The target is a DUF4388 domain-containing protein from Nitrospirota.

Target sequence, possibly a single domain of the protein: MAVLKVFADVLQDFHEKKKNGALYVSVAVASENLIRFYFRDGEIYHLSYGATADRECLDILDCYDLDKAVYFDGMKSAVASSTLPRTRDLISAIRRTGKNVFID

Starting nanobody, numbered sequentially along its chain: QVQLVETGGGLVQAGGSLRLSCATSGFLGGIIKMGWYRQAPGKERELVASILSSGLIAYADSVKGRFTISRDNAKNTISLEMNSLKPDDTAVYYCNIRQGYFGGVDNWGQGTQVTVSS

Nothing here is measured in a lab: every structure and outcome is a computed prediction.

## Variant 1

Q: How does Ser54Asp, in the nanobody's CDR2, compare with the starting design?

A: It is predicted to weaken binding. Ser54 hydrogen-bonds to target Asp59 through both side chain and backbone, whereas the variant has no reliable pose. A larger, negatively charged residue probably sits poorly beside that aspartate. The starting design remains the running best.

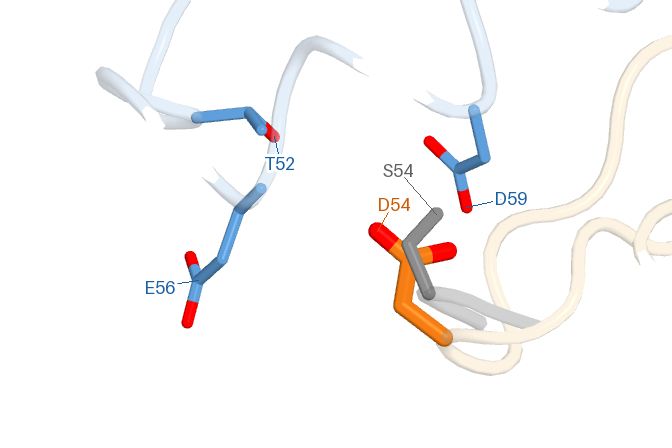
Ser54Asp laid onto the earlier pose near target Thr52, Glu56 and Asp59, with the old side chain gray, the new one orange and target residues blue. These views use one predicted model apiece and draw its polar contacts as dashes; the text follows the consensus of the predictions, so the two can differ.

## Variant 2

Q: What does Tyr101Lys do in CDR3?

A: This variant is expected to be a stronger binder and becomes the running best. Tyr101 only rests against target Asp59, while lysine forms a salt bridge with it. The charge pairing seems to outweigh the loss of hydrogen bonds to Asp59 from the nanobody's Ser53 side chain and Ser54 backbone.

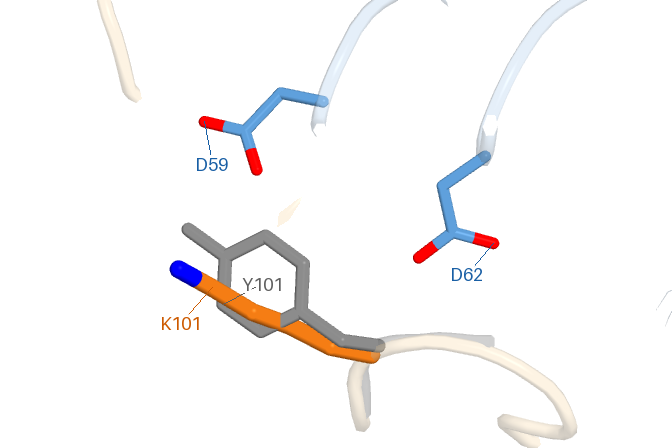
Tyr101Lys with target Asp59 and Asp62.

## Variant 3

Q: With Lys101 in place, what follows from Ala58Asp in CDR2?

A: The substitution is predicted to diminish binding sharply, and it is dropped. Ala58 packs against target Tyr64; with aspartate, the complex cannot be modelled with confidence. Burying a charge against an aromatic ring is a likely cost.

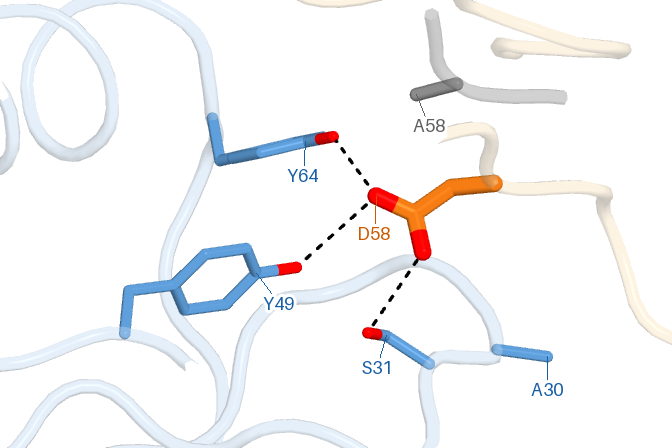
Ala58Asp with target Ala30, Ser31, Tyr49 and Tyr64.

## Variant 4

Q: How does the design respond to Gly103Tyr in CDR3?

A: A weaker binder is expected, so glycine stays. Gly103 only grazes target Asp62, Arg96 and Thr97, while tyrosine packs against Arg96 and hydrogen-bonds to it. These added contacts do not explain the decline, though the loop may need glycine's flexibility.

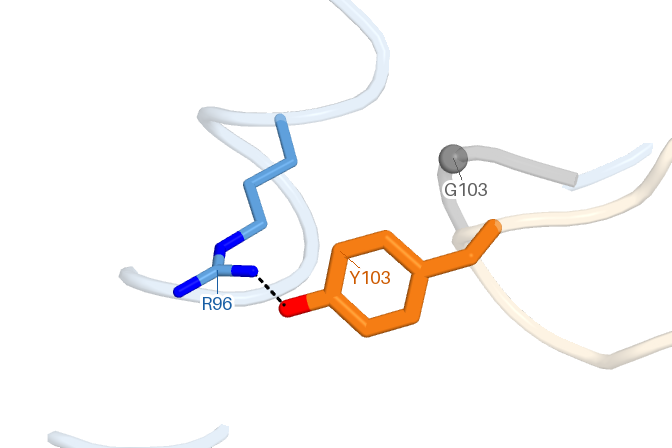
Gly103Tyr with target Arg96.

## Variant 5

Q: What is the effect of Ser54Tyr in CDR2?

A: It is predicted to weaken binding and is set aside. In the running best, Ser54 has no lasting contact with the target, yet tyrosine leaves the pose uncertain. Lost contacts cannot account for this. Since aspartate also fares worse, the position may simply suit a small, neutral residue.

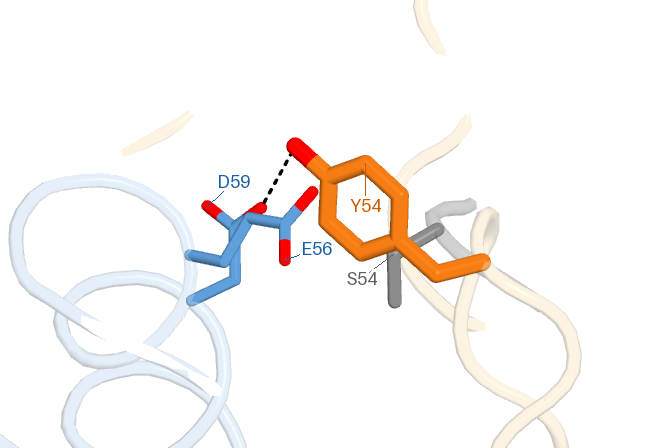
Ser54Tyr with target Glu56 and Asp59.

## Variant 6

Q: What happens with Ser53Arg, also in CDR2?

A: Arginine is predicted to boost binding and joins Lys101 in the running best. Ser53 hardly reaches target Asp59, but the long, positive side chain lies against it and forms a salt bridge, plausibly suiting this acidic patch. A backbone hydrogen bond to target Asp62 also passes from the nanobody's Phe102 to Gly103.

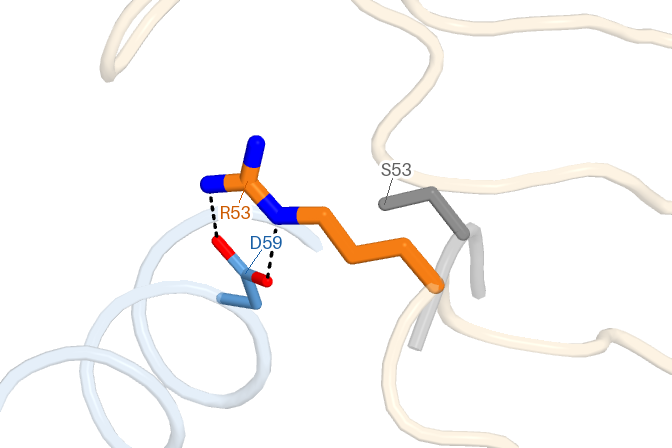
Ser53Arg with target Asp59.

## Variant 7

Q: Where does Leu52Glu in CDR2 leave the design?

A: It is expected to be a much weaker binder, and Leu52 is retained. Leucine nestles against target Asp59, Ile60, Cys63 and Tyr64, whereas glutamate yields no dependable pose. It probably disrupts hydrophobic packing while bringing a like charge close to Asp59.

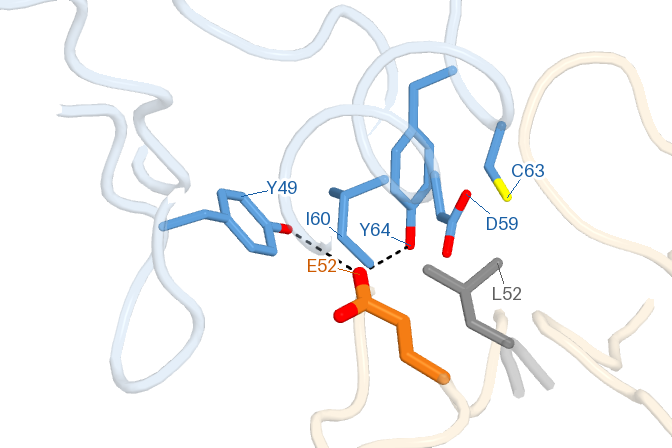
Leu52Glu with target Tyr49, Asp59, Ile60, Cys63 and Tyr64.

## Variant 8

Q: How does Gly103Asn fare in CDR3?

A: Asparagine is predicted to diminish binding and is not kept. It preserves glycine's backbone hydrogen bond to target Asp62 and adds packing against Thr97. As with tyrosine, extra contact brings no benefit, which suggests that the loop prefers having no side chain here.

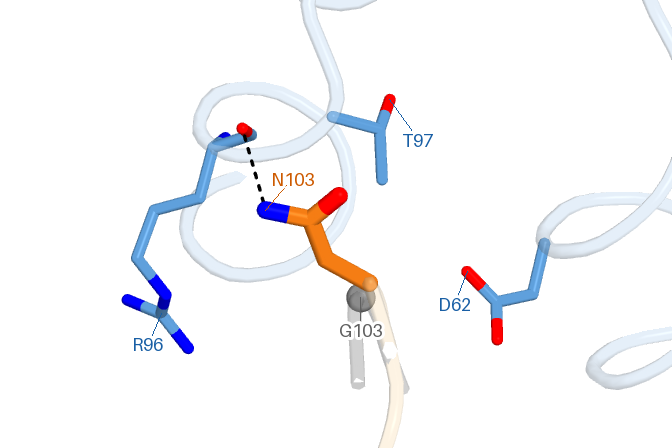
Gly103Asn with target Asp62, Arg96 and Thr97.

## Variant 9

Q: What does Arg98Ile change in CDR3?

A: It is predicted to weaken binding greatly, so the running best stands. Arg98 holds target Asp62 through a salt bridge and a hydrogen bond to its backbone. Isoleucine's side chain can supply neither, which may be why no convincing pose emerges.

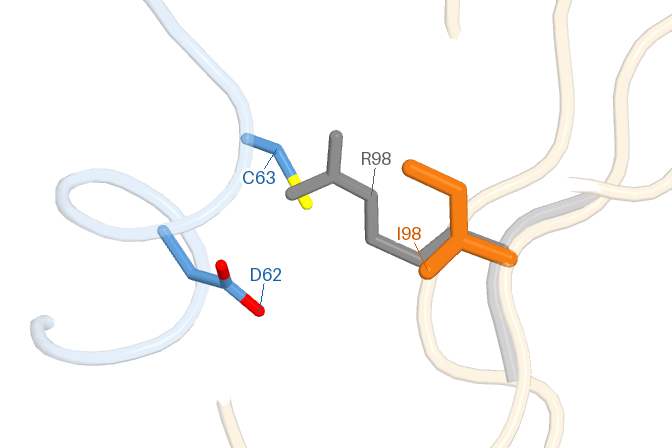
Arg98Ile laid onto the earlier pose near target Asp62 and Cys63.

## Variant 10

Q: What comes of Ala58Met in CDR2?

A: A stronger binder is expected, and Met58 is carried forward. Methionine keeps alanine's contact with target Tyr64 and extends to Ala30 and Tyr49. Elsewhere, nanobody Asp61 gains hydrogen bonds to target Val29 and Ser31. Taken with the aspartate result, this points to a hydrophobic patch with room for a longer nonpolar side chain.

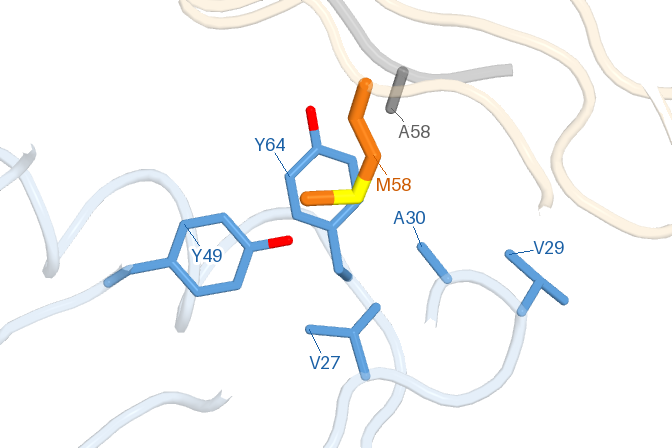
Ala58Met with target Val27, Val29, Ala30, Tyr49 and Tyr64.

## Variant 11

Q: How does Phe102Asp in CDR3 affect the interface?

A: The substitution is predicted to diminish binding and is discarded. Phe102 packs among the target's helical residues Leu58, Leu61, Asp62, Ala93, Ile94 and Thr97, while aspartate makes no persistent contact. The backbone bond from nanobody Gly103 to target Asp62 also disappears. A small, charged side chain seems ill suited to this largely nonpolar pocket.

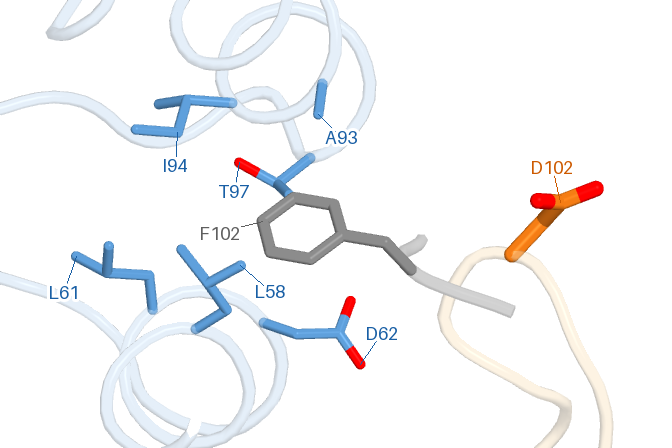
Phe102Asp with target Leu58, Leu61, Asp62, Ala93, Ile94 and Thr97.

## Variant 12

Q: What is the result of Arg53Lys in CDR2?

A: Predicted binding is about the same, and Arg53 stays. Arginine forms a salt bridge with target Asp59, whereas lysine settles on no partner. That particular bridge therefore looks dispensable, and a positive charge near the acidic patch may be enough.

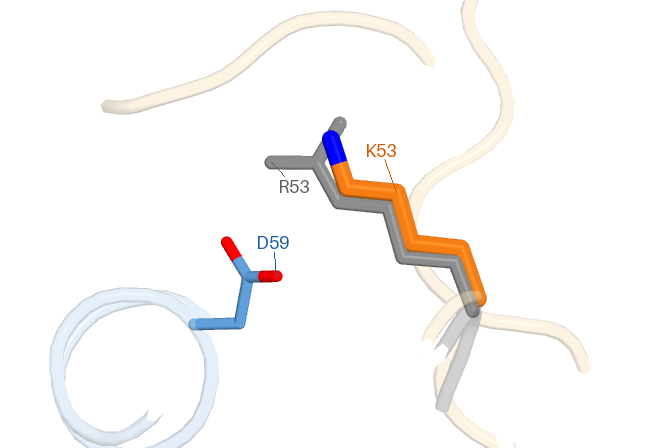
Arg53Lys with target Asp59.

## Variant 13

Q: What does Ser50Leu do in CDR2?

A: This variant is expected to be a far weaker binder and goes no further. Ser50 lies against target Tyr64 and hydrogen-bonds to it, but with leucine there is no trustworthy pose. Leucine lacks the hydroxyl and probably crowds the tyrosine.

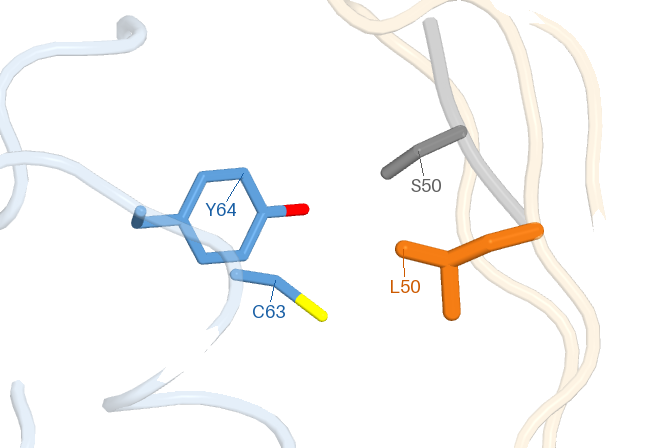
Ser50Leu with target Cys63 and Tyr64.

## Variant 14

Q: How does Lys33Phe in CDR1 compare with the running best?

A: It is predicted to strengthen binding and becomes the running best. Lys33 touches target Cys63, while phenylalanine packs against both Cys63 and Tyr64. An aromatic ring likely suits these neighbors better than a charged chain. Nanobody Phe102 also gains backbone hydrogen bonds to target Asp62 and Arg96, although some packing is lost elsewhere.

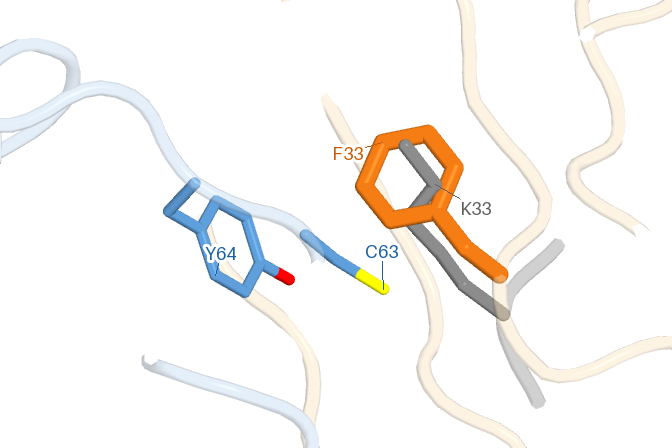
Lys33Phe with target Cys63 and Tyr64.

## Variant 15

Q: What follows from Arg98Thr in CDR3?

A: Threonine is predicted to diminish binding severely, so arginine remains. The salt bridge and hydrogen bond to target Asp62 vanish, and the nanobody adopts a different pose, with Thr98 hydrogen-bonding to target Arg55. Together with the isoleucine result, this suggests that arginine's grip on Asp62 helps position the whole nanobody.

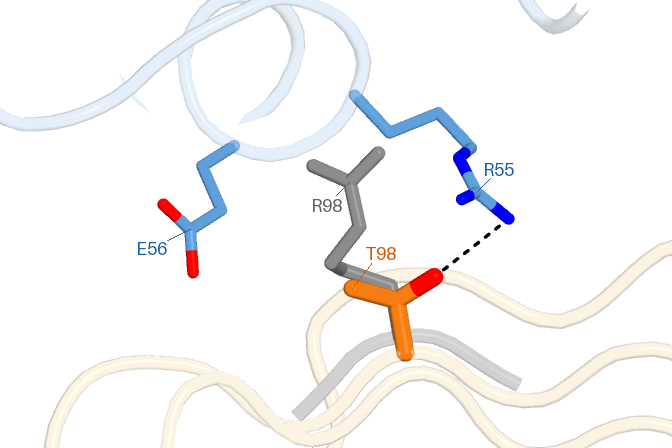
Arg98Thr near target Arg55 and Glu56, with the old binder laid onto the new pose.

## Variant 16

Q: How does the design take Leu52Phe in CDR2?

A: It is expected to be a weaker binder, and leucine is kept. Phenylalanine touches the same target residues: Asp59, Ile60, Cys63 and Tyr64. Despite some new contacts elsewhere, nanobody Phe33 loses target Tyr64, and nanobody Leu47 and Met58 lose target Val29. The ring may displace its neighbors, so with glutamate also disfavored, both size and nonpolar character appear to matter.

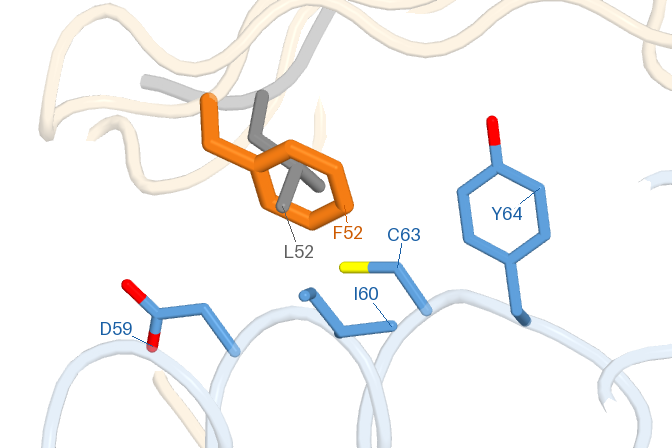
Leu52Phe with target Asp59, Ile60, Cys63 and Tyr64.

## Variant 17

Q: What is the effect of Ile32Leu in CDR1?

A: Binding is predicted to be essentially unchanged, and Ile32 stays. Both side chains pack against target Cys63, so either aliphatic shape seems adequate. Nanobody Asp61 loses its backbone bond to target Val29 and its contact with Ala30, with no evident cost.

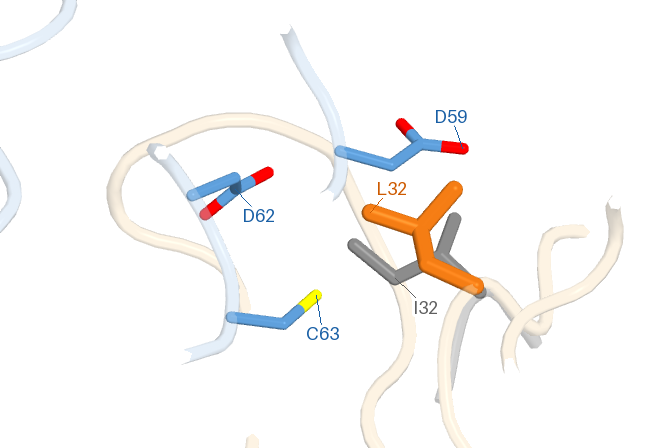
Ile32Leu with target Asp59, Asp62 and Cys63.

## The overall best

The overall best is variant 14, which carries Lys33Phe, Ser53Arg, Ala58Met and Tyr101Lys. Its interface is modelled with confidence, and it is expected to be a much stronger binder than the starting design.

Final sequence: QVQLVETGGGLVQAGGSLRLSCATSGFLGGIIFMGWYRQAPGKERELVASILRSGLIMYADSVKGRFTISRDNAKNTISLEMNSLKPDDTAVYYCNIRQGKFGGVDNWGQGTQVTVSS

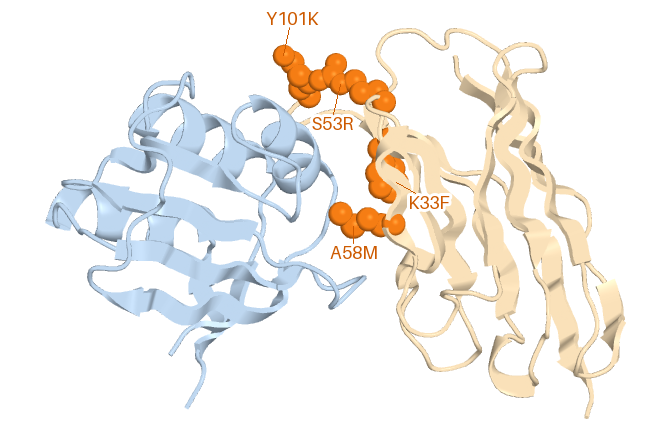
The whole final complex, with the target pale blue, the nanobody pale orange and the side chains that differ from the start as orange spheres.

## What this target wants

The predictions favor positive charge facing the target's Asp59 and Asp62. Nanobody Arg98 appears to be the anchor at Asp62, while arginine or lysine serves at position 53. Lysine is preferred to tyrosine at 101, although its salt bridge is absent from the final model.

They also favor well-fitted nonpolar side chains around target Ile60, Cys63 and Tyr64: leucine at nanobody position 52, methionine at 58, phenylalanine at 33, and isoleucine or leucine at 32. Nanobody Ser50 supplies a small hydrogen-bonding partner for Tyr64, and Phe102 fills the pocket lined by target Leu58, Ala93 and Ile94. Framework residues Leu47, Asp61 and Lys64 meet the target loop from Val29 to Glu32, but their importance is untested.

The changes to avoid, by these predictions, are acidic residues at nanobody positions 52, 54, 58 and 102, the loss of Arg98, and added bulk at Ser50, Leu52, Ser54 or Gly103, even where it creates new contacts.